Researcher: The target is a DUF59 domain-containing protein from Micrococcales, and the binder is a 64-residue minibinder.
Target sequence: MTPPRTTAEPAGDERMRQLQAARDALSYVFDPELEVDLVNLGLVYGIEHDADGTIVLTLTLTTPECPLTHRIEQDIDFHLKHVVPAYRISWVWIPRWHEGLITEEGRDMLLTAGYRVSVRKFGL
Starting binder: NPPPTFEEMKERIREWFEFLVRIYERIAEIFRAEPGSEKLARKARAAEERAEKTREYFEKNFLQ

Predicted complex (target, then binder):
């Protein structure tokens, strides 16, 4: 009569799920000039919990003077605010971003979006 | 400049999802057009799968 009960997941599994959910969400956040997501551009340097359990997104940009930082932050918030209980962004400029951090998939996306100039051949 | 409204954010995000689907479909087209390459055929299939997962993610998280 009583339906089977699912066991509650351990806290460690929930933490890993939150990290994966954050990474998945960032794969749908775009640099609007390059038209490639943050993960494929290599702009995500890390995703980790801090001591308080807050997810820290360690991010960079293709240039430190990017005028699009607030737009990217808005898009991140739209994707993450209901996916994880708490997060913050740690913007870093060291090590400096370079084109070698772009993934193979990111290079494919750049080619199809009409980005023909300055794409370096690391795996293209 | 005022922050975007919720409706403006939804439209912006919807446009990015549609764009991403078109990019993956275009990648698949480009790679399928190269005859005789099994590597490119695998990349085309992967791009098709990414387009499908992108649609599913959008529907699951935005079209409830």
């Amino acid at each position: 009569m009583t339906p089977p009960r699912t066991t509650a997941e351990p806290a460690g599994d929930e933490r890993m799920r939150q990290l994966q959910a954050a990474r998945d969400a960032l794969s749908y956040v775009f640099d609007p000039e390059l038209e490639v997501d943050l993960v494929n551009l290599g702009l995500v340097y890390g995703i980790e919990h801090d001591a308080d359990g807050t997810i820290v997104l360690t991010l960079t940009l293709t240039t430190p003077e990017c005028p699009l930082t607030h737009r990217i932050e808005q898009d991140i918030d739209f994707h993450l605010k209901h996916v994880v209980p708490a997060y913050r962004i740690s913007w870093v400029w060291i090590p400096r971003w370079h084109e070698g951090l772009i993934t193979e998939e990111g290079r494919d996306m750049l080619l199809t979006a009409g980005y023909r100039v300055s794409v370096r051949k690391f795996g293209l | 400049n005022p922050p975007p409204t919720f409706e403006e954010m939804k439209e912006r995000i919807r446009e990015w999802f549609e764009f991403l689907v078109r990019i993956y479909e275009r990648i698949a087209e480009i790679f399928r057009a190269e005859p005789g390459s099994e590597k490119l055929a695998r990349k085309a299939r992967a791009a098709e799968e990414r387009a499908e997962k992108t649609r599913e993610y959008f529907e699951k998280n935005f079209l409830q």
Structures and outcomes here are all computed, not measured: each effect comes from comparing how a structure prediction model scores the interfaces. The first mutant is Arg12→Lys/Arg50→Lys, both on the binder's helices. How does it fare?

Modeller: Computed binding goes down. In the starting design, Arg12 lies near the target's Arg71, a like charge, but also forms a salt bridge with the target's Asp75 and a hydrogen bond to its Gln74. Lys12 holds none of these contacts steadily, while Lys50 keeps the salt bridge to the target's Glu105. Positive charge alone therefore seems insufficient at position 12, though the two replacements were not separated. The starting design remains the best design so far.

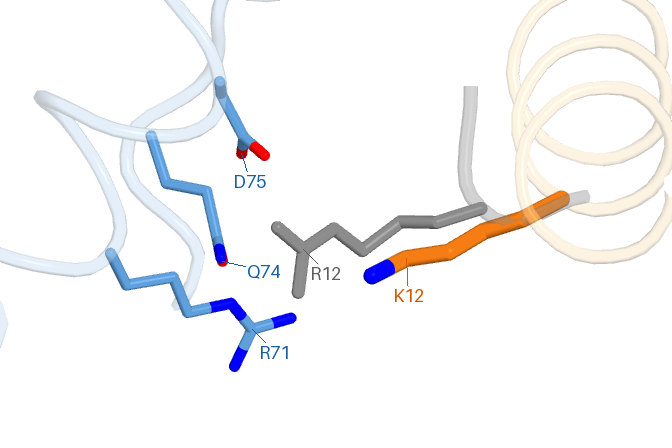
Close-up of Arg12→Lys, with the old side chain in gray, the new one in orange and the target's Arg71, Gln74 and Asp75 in blue. The close-ups each come from a single predicted structure, whose polar contacts are dashed; only those that persist from model to model count as bonds in the text.

Researcher: Next, from the same design, comes Pro4→Gln/Arg12→Thr/Phe19→Gln/Lys43→Asn. What happens with four replacements at once?

Modeller: The mutant ranks far lower, and the model cannot place it with confidence, so its new contacts are unreadable. Before the change, Arg12 pairs with the target's Asp75, and Lys43 with its Glu104 and Asp108. Pro4 touches the target's Gln74, and Phe19 its Glu35. Losing two positive charges that face acidic residues is a likely contributor, but the four effects cannot be told apart. Nothing is carried forward.

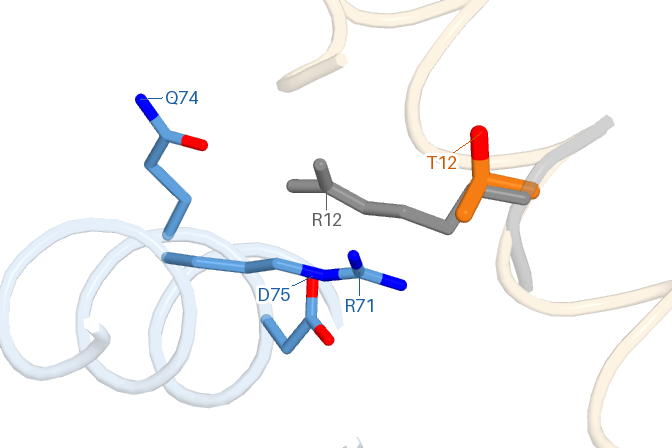
Close-up of Arg12→Thr, the mutant laid onto the earlier design's pose, with the target's Arg71, Gln74 and Asp75.

Researcher: And Phe6→Tyr/Arg12→Lys/Leu20→Ile/Phe62→Lys, again on the starting design?

Modeller: The predicted effect is strongly negative, again without a trustworthy pose. Phe6 and Phe62 both rest against the target's Phe78, and Phe62 also meets its His79. Leu20 contacts the target's Tyr28 and Phe30. Lys62 puts a charge where an aromatic ring met aromatic neighbors, which probably suits that patch poorly. Position 12 also changes, so the blame stays shared, and the starting design stands.

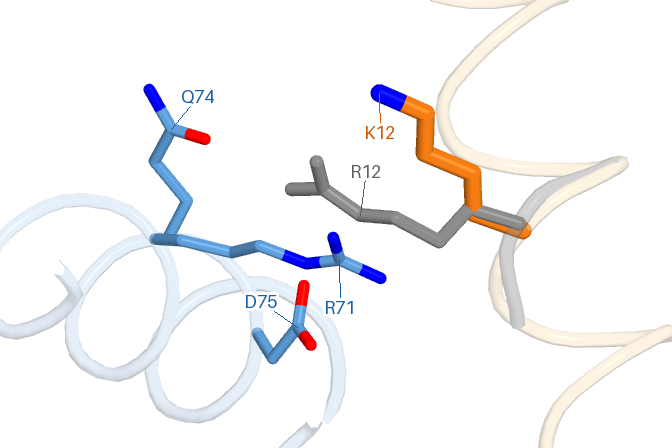
Close-up of Arg12→Lys, the mutant laid onto the earlier design's pose, with the target's Arg71, Gln74 and Asp75.

Researcher: What about Arg12→His/Ile23→Val/Tyr24→Pro/Phe31→Leu?

Modeller: The modelled interaction gets much weaker, and the binder's placement becomes uncertain. Ile23 had sat against the target's Met109, Thr112 and Ala113, Tyr24 had hydrogen-bonded to its Glu105, and Phe31 had touched its Asp108. Proline tends to disrupt helices, and position 24 lies within helix 1, so Pro24 may damage the binder's own fold. The other three replacements could matter too. The best design so far is unchanged.

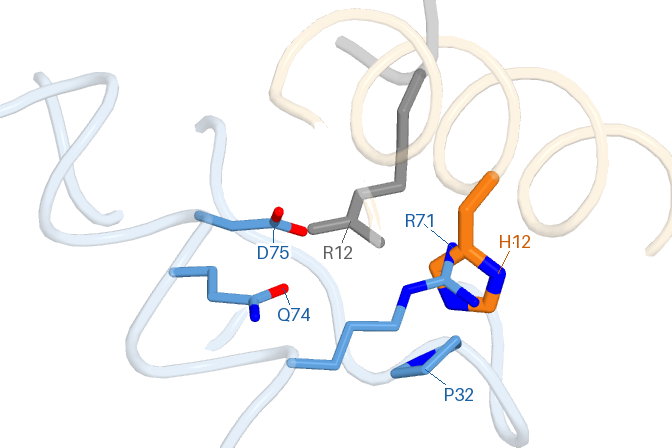
Close-up of Arg12→His, the mutant laid onto the earlier design's pose, with the target's Pro32, Arg71, Gln74 and Asp75.

Researcher: Then a smaller set, Lys43→Val/Phe62→His, both on helix 2?

Modeller: The modelled interface deteriorates badly, and no reliable pose emerges. In the starting design Lys43 forms salt bridges with the target's Glu104 and Asp108, while Phe62 lies against its Phe78 and His79. Valine is uncharged and cannot replace those salt bridges, which may explain part of the drop. How much His62 adds is unknown. The starting design is kept.

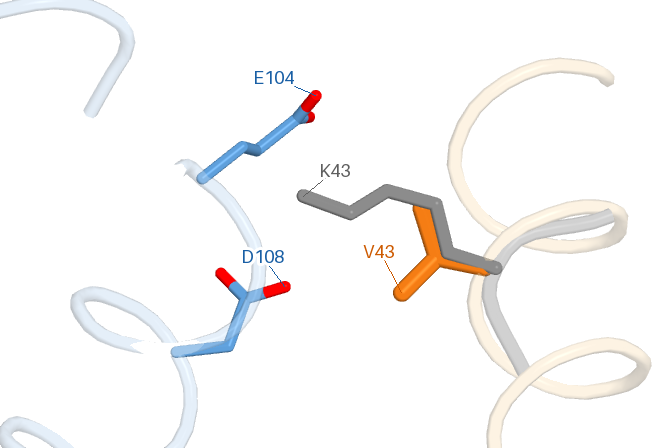
Close-up of Lys43→Val, the mutant laid onto the earlier design's pose, with the target's Glu104 and Asp108.

Researcher: Now Ile13→Gln/Ser37→Asn, one replacement on helix 1 and one in the loop?

Modeller: Computed binding goes up, and both replacements are carried forward. Ile13 had packed on the target's Asp75, Phe78 and His79. Gln13 still touches Phe78 but now hydrogen-bonds to Asp75 and His79, and the binder's unchanged Tyr57 also gains a hydrogen bond to His79. A polar side chain probably suits these polar neighbors better than isoleucine. Position 37 has no steady target contact before or after, so any part it plays is not visible in the contacts.

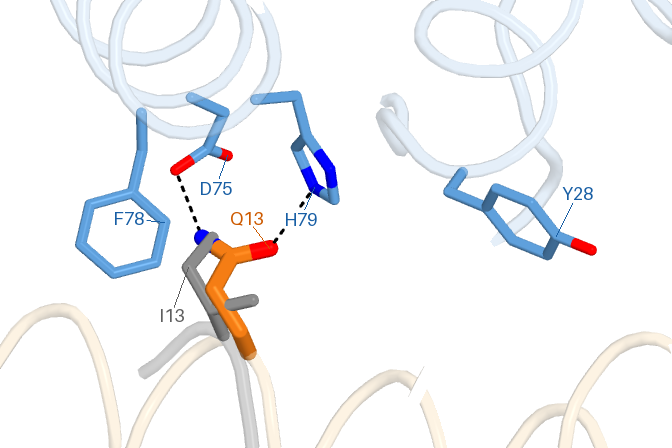
Close-up of Ile13→Gln, with the target's Tyr28, Asp75, Phe78 and His79.

Researcher: On that new best design, what does Phe17→Met/Phe31→Tyr do?

Modeller: It ranks higher, and both replacements stay. Phe17 had packed on the target's Tyr28 and His79, yet Met17 makes no steady contact. Tyr31 keeps Phe31's contact with the target's Asp108 and adds a hydrogen bond to it. Lys43 loses its packing on Glu104 but keeps its salt bridges. The gain plausibly comes from the tyrosine's hydroxyl, which gives Asp108 a polar partner, though the pair was not split.

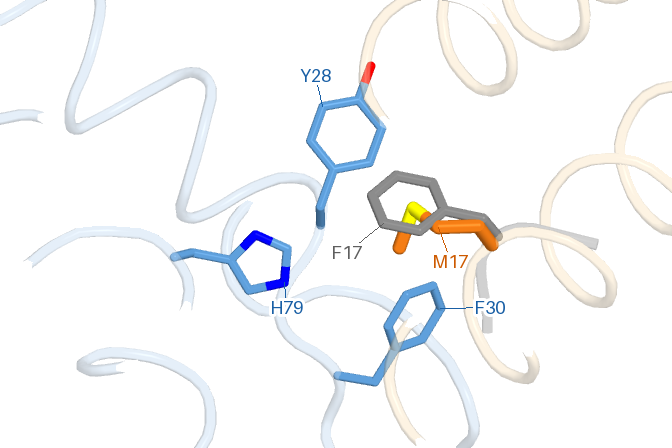
Close-up of Phe17→Met, with the target's Tyr28, Phe30 and His79.

Researcher: Does Met17→Leu/Phe19→Tyr build on this?

Modeller: The predicted effect is about neutral, so neither replacement is adopted. Leu17 recovers a contact with the target's Tyr28. Tyr19 keeps Phe19's packing on Glu35, adds a hydrogen bond there and touches Phe30, but gives up Ala113. Elsewhere, Gln13 gains packing on Asp75 and His79, while Phe62 loses its contact with His79. These gains and losses may roughly cancel.

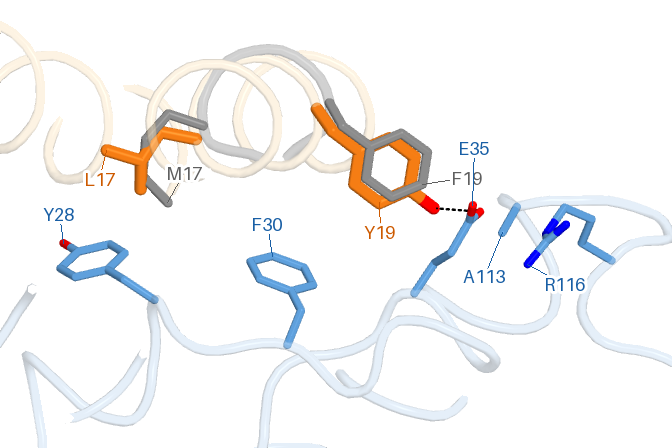
Close-up of Met17→Leu and Phe19→Tyr, with the target's Tyr28, Phe30, Glu35, Ala113 and Arg116.

Researcher: And Phe6→Glu/Met9→Leu/Phe19→Pro/Lys43→Gln?

Modeller: Computed binding falls a long way, and the model no longer settles on a pose. In the best design so far, Phe6 and Met9 pack on the target's Phe78, with Met9 also reaching Gln74 and Asp75. Phe19 touches Glu35 and Ala113, and Lys43 pairs with Glu104 and Asp108. Glu6 brings a charge to a greasy contact, Pro19 may disturb the helix, and Gln43 has no charge for a salt bridge. Any of these could hurt, and the result doesn't rank them.

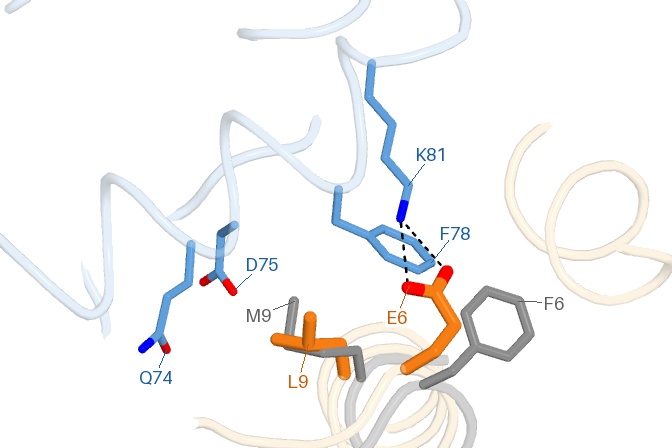
Close-up of Phe6→Glu and Met9→Leu, with the target's Gln74, Asp75, Phe78 and Lys81.

Researcher: Try Arg12→Met/Phe62→Tyr. Is this pair gentler?

Modeller: No, the mutant ranks far lower. Tyr62 keeps Phe62's packing on the target's Phe78 and His79 and even adds a hydrogen bond to His79. Met12, by contrast, only grazes Arg71 and loses both the salt bridge with Asp75 and the hydrogen bond to Gln74. Pro4 also comes away from Gln74. The visible losses lie around position 12, where an uncharged side chain cannot pair with Asp75, but Tyr62 was not tested alone.

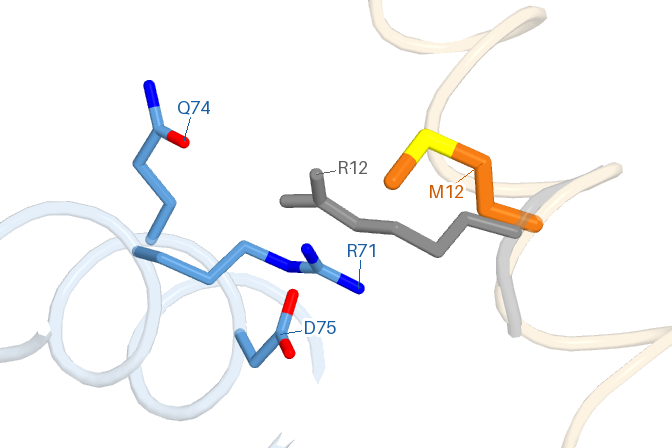
Close-up of Arg12→Met, with the target's Arg71, Gln74 and Asp75.

Researcher: Then Arg12→Asn/Leu20→Tyr, on the same best design?

Modeller: The modelled interaction again gets much weaker. Asn12 has no steady target contact, so the links to Asp75 and Gln74 disappear, and Pro4 loses Gln74 as well. Tyr20 still meets the target's Phe30 but exchanges Tyr28 for Met109. Asparagine is polar but uncharged, so it cannot restore the salt bridge. That probably matters, with the larger Tyr20 as a possible second cause.

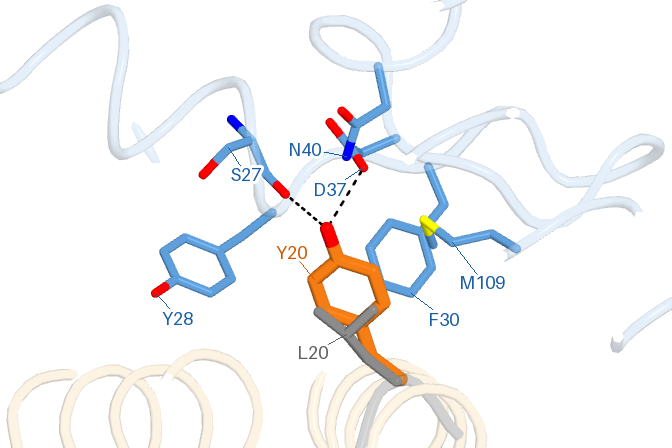
Close-up of Leu20→Tyr, with the target's Ser27, Tyr28, Phe30, Asp37, Asn40 and Met109.

Researcher: What if both changes are conservative, as in Arg12→Lys/Leu20→Ile?

Modeller: The modelled interface still deteriorates sharply. Lys12 keeps the charge but makes no steady contact, and Ile20 holds the target's Phe30 while losing Tyr28. Nearby, Pro4 and Met9 lose Gln74, and Phe6 loses Phe78. Similar chemistry on paper does not preserve the contacts here, and lysine again seems a poor stand-in for Arg12. The pair leaves their shares unresolved, and the best design so far keeps Arg12 and Leu20.

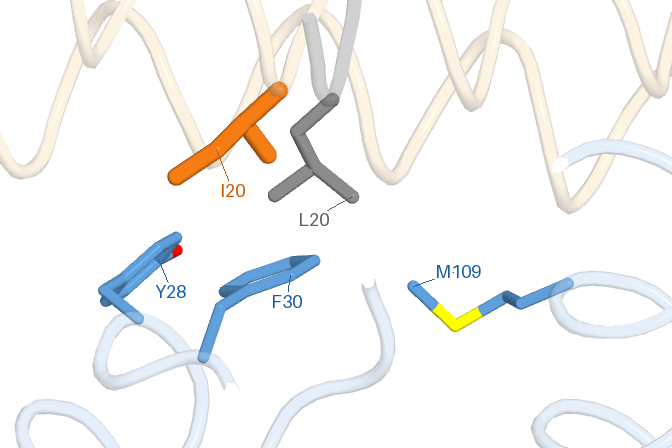
Close-up of Leu20→Ile, with the target's Tyr28, Phe30 and Met109.

Researcher: How about adding aromatic bulk with Leu20→Trp/Thr54→Phe?

Modeller: The predicted effect is strongly negative, although the contacts multiply. Trp20 packs on the target's Phe30, Glu35, Val36 and Met109 and hydrogen-bonds to the backbone of Glu35. Phe54 keeps Thr54's contact with Tyr28 and adds Phe30. Even Gln13, Tyr24 and Arg50 pick up new contacts. Nothing in this list explains the drop. Two much larger side chains might strain the fit, but that is only a guess.

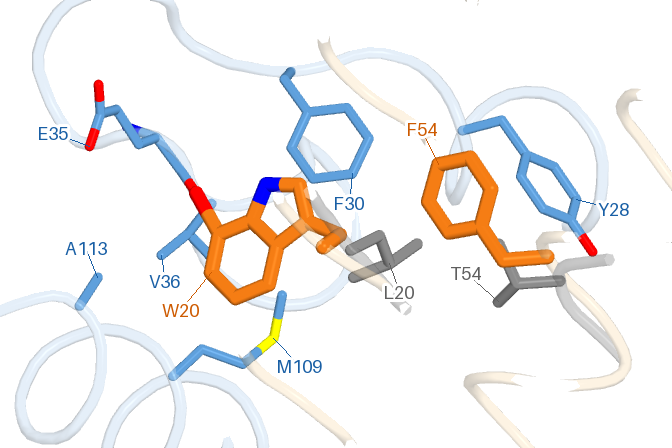
Close-up of Leu20→Trp and Thr54→Phe, with the target's Tyr28, Phe30, Glu35, Val36, Met109 and Ala113.

Researcher: And trimming instead, with Trp16→Tyr/Phe19→Gly?

Modeller: This mutant ranks lower, though the fall is less severe. Trp16 had covered the target's Phe30, Pro32 and Glu35. Tyr16 keeps only Phe30 and gains a hydrogen bond to Arg71. Gly19 drops Phe19's contacts with Glu35 and Ala113, and Met9 loses Gln74. Less side chain at both positions probably leaves less surface covered, and one new hydrogen bond doesn't appear to compensate.

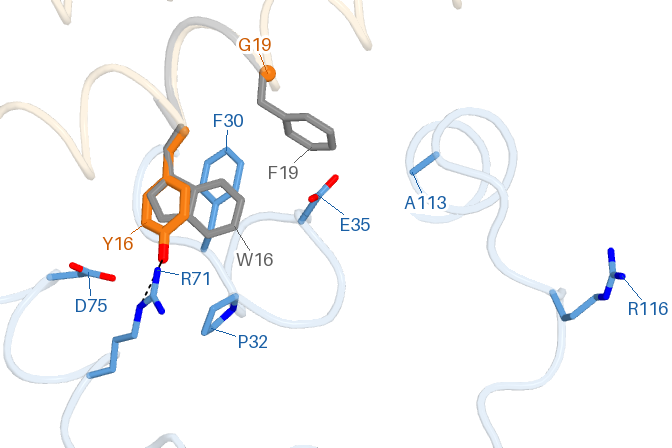
Close-up of Trp16→Tyr and Phe19→Gly, with the target's Phe30, Pro32, Glu35, Arg71, Asp75, Ala113 and Arg116.

Researcher: Next is Phe6→Val/Phe19→Trp/Arg26→Thr/Arg50→His. Does the binder stay where it was?

Modeller: It doesn't, and computed binding drops steeply. In the shifted pose, Trp19 sits against the target's Leu34, Thr62 and Trp97, and Thr26 touches Glu99 instead of Thr112. Val6 has no steady contact. His50 trades the salt bridge with Glu105 for packing on Leu111, Gly114 and Tyr115 and a hydrogen bond to the backbone of Leu111. Because the whole binder moves, these contacts can't be assigned a cause one by one.

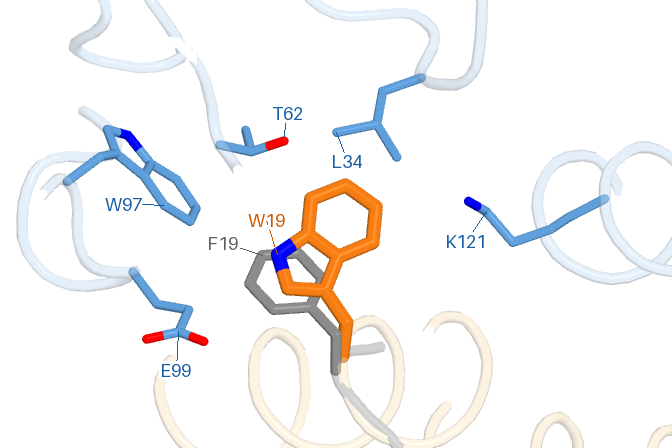
Close-up of Phe19→Trp, the old binder laid onto the new pose, with the target's Leu34, Thr62, Trp97, Glu99 and Lys121.

Researcher: What does Gln13→Gly/Lys43→Tyr do to the best design so far?

Modeller: It weakens the modelled interaction greatly, and the pose is no longer dependable. Gln13 had hydrogen-bonded to the target's Asp75 and His79, and Lys43 had formed salt bridges with Glu104 and Asp108. Glycine has no side chain to make such bonds, and tyrosine lacks lysine's positive charge. Both losses are plausible causes, but they arrive together.

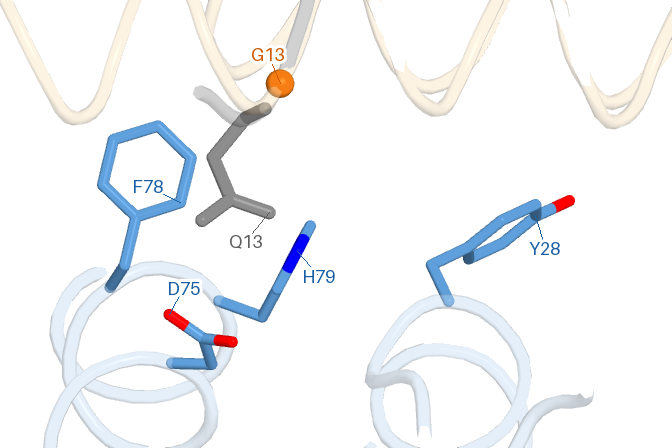
Close-up of Gln13→Gly, with the target's Tyr28, Asp75, Phe78 and His79.

Researcher: Now a helix 1 set: Phe19→Tyr/Leu20→Asn/Tyr24→Leu/Ile30→Arg?

Modeller: The modelled interface improves, and all four replacements are carried forward. Tyr19 keeps the target's Glu35 and adds a hydrogen bond to it. Asn20 holds Phe30 but loses Tyr28. Leu24 gives up Tyr24's contacts with Glu105 and packs on Met109 instead. Arg30 replaces a faint touch on Thr112 with a hydrogen bond there and a salt bridge to Asp108, while Arg26 gains a hydrogen bond to the backbone of Thr112. Arg30's charge opposite Asp108 is a likely help, but no replacement was isolated.

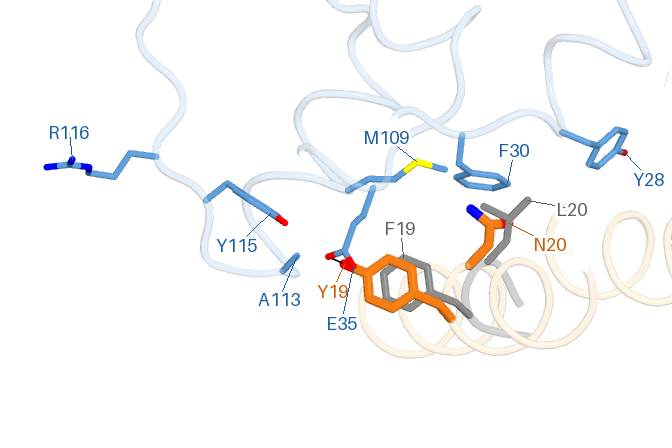
Close-up of Phe19→Tyr and Leu20→Asn, with the target's Tyr28, Phe30, Glu35, Met109, Ala113, Tyr115 and Arg116.

Researcher: On that design, what about Arg12→Ser/Asn20→Asp/Arg26→Phe/Arg50→Tyr?

Modeller: Computed binding goes down sharply, and confidence in the pose is lost. Arg12 had paired with the target's Asp75 and Arg50 with Glu105, while Arg26 had bonded to Thr112 and Asn20 had touched Phe30. The mutant removes three positive charges and adds a negative one, a poor match for a site rich in acidic residues. That is the likeliest reading, without separating the four.

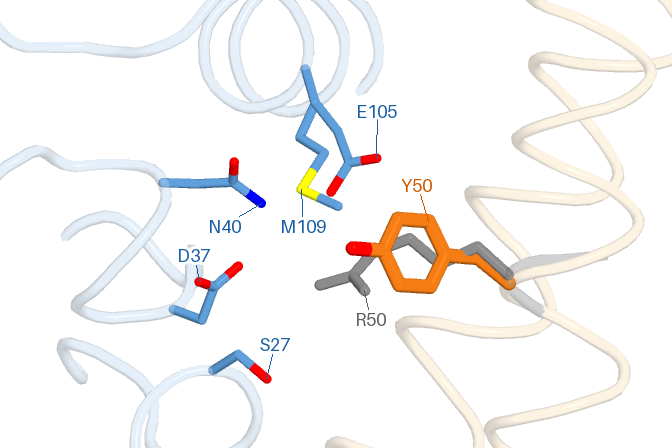
Close-up of Arg50→Tyr, the mutant laid onto the earlier design's pose, with the target's Ser27, Asp37, Asn40, Glu105 and Met109.

Researcher: Which design comes out on top overall, and what does it contain?

Modeller: The mutant with Tyr19, Asn20, Leu24 and Arg30, which also carries Gln13, Met17, Tyr31 and Asn37 from the earlier gains. It ranks far higher than the starting design, with a confidently predicted interface.
Final binder: NPPPTFEEMKERQREWMEYNVRILERIAERYRAEPGNEKLARKARAAEERAEKTREYFEKNFLQ

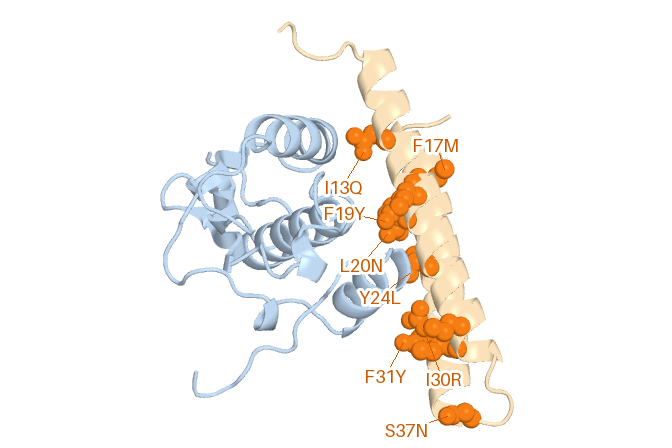
The whole final complex, with the target in pale blue, the binder in pale orange and the side chains that differ from the start as orange spheres.

Researcher: So what does this target want from a binder?

Modeller: The predictions favor positive charge aimed at its acidic residues. Arg12 faces Asp75, Lys43 faces Glu104, Arg50 faces Glu105 and Arg30 faces Asp108. Every mutant that changes position 12, 43 or 50 ranks lower, always with other replacements alongside. At position 12 even lysine loses the contacts, so arginine looks specifically favored. At position 50 lysine keeps the salt bridge, so its cost is unclear.

Polar groups also seem useful beside polar neighbors: Gln13 with Asp75 and His79, Tyr31 with Asp108, and Tyr19 with Glu35. Tyr19 appears once in a neutral mutant and once in a better one, so its own value is uncertain.

The greasy contacts matter too. Phe6, Met9 and Phe62 meet Phe78, Trp16 covers Phe30 and Pro32, and Ile23, Leu24 and Ile27 line Met109. Keeping large nonpolar side chains at 6 and 16 is the safer choice, while Tyr62 remains unresolved. At position 20, asparagine belongs to a better mutant, whereas isoleucine, tyrosine, tryptophan and aspartate appear only in much weaker ones.

What to avoid is losing the positive charges, placing proline within helix 1, or adding bulk merely to collect contacts. Since the replacements came in groups, each of these is a lead to test singly, not a settled rule.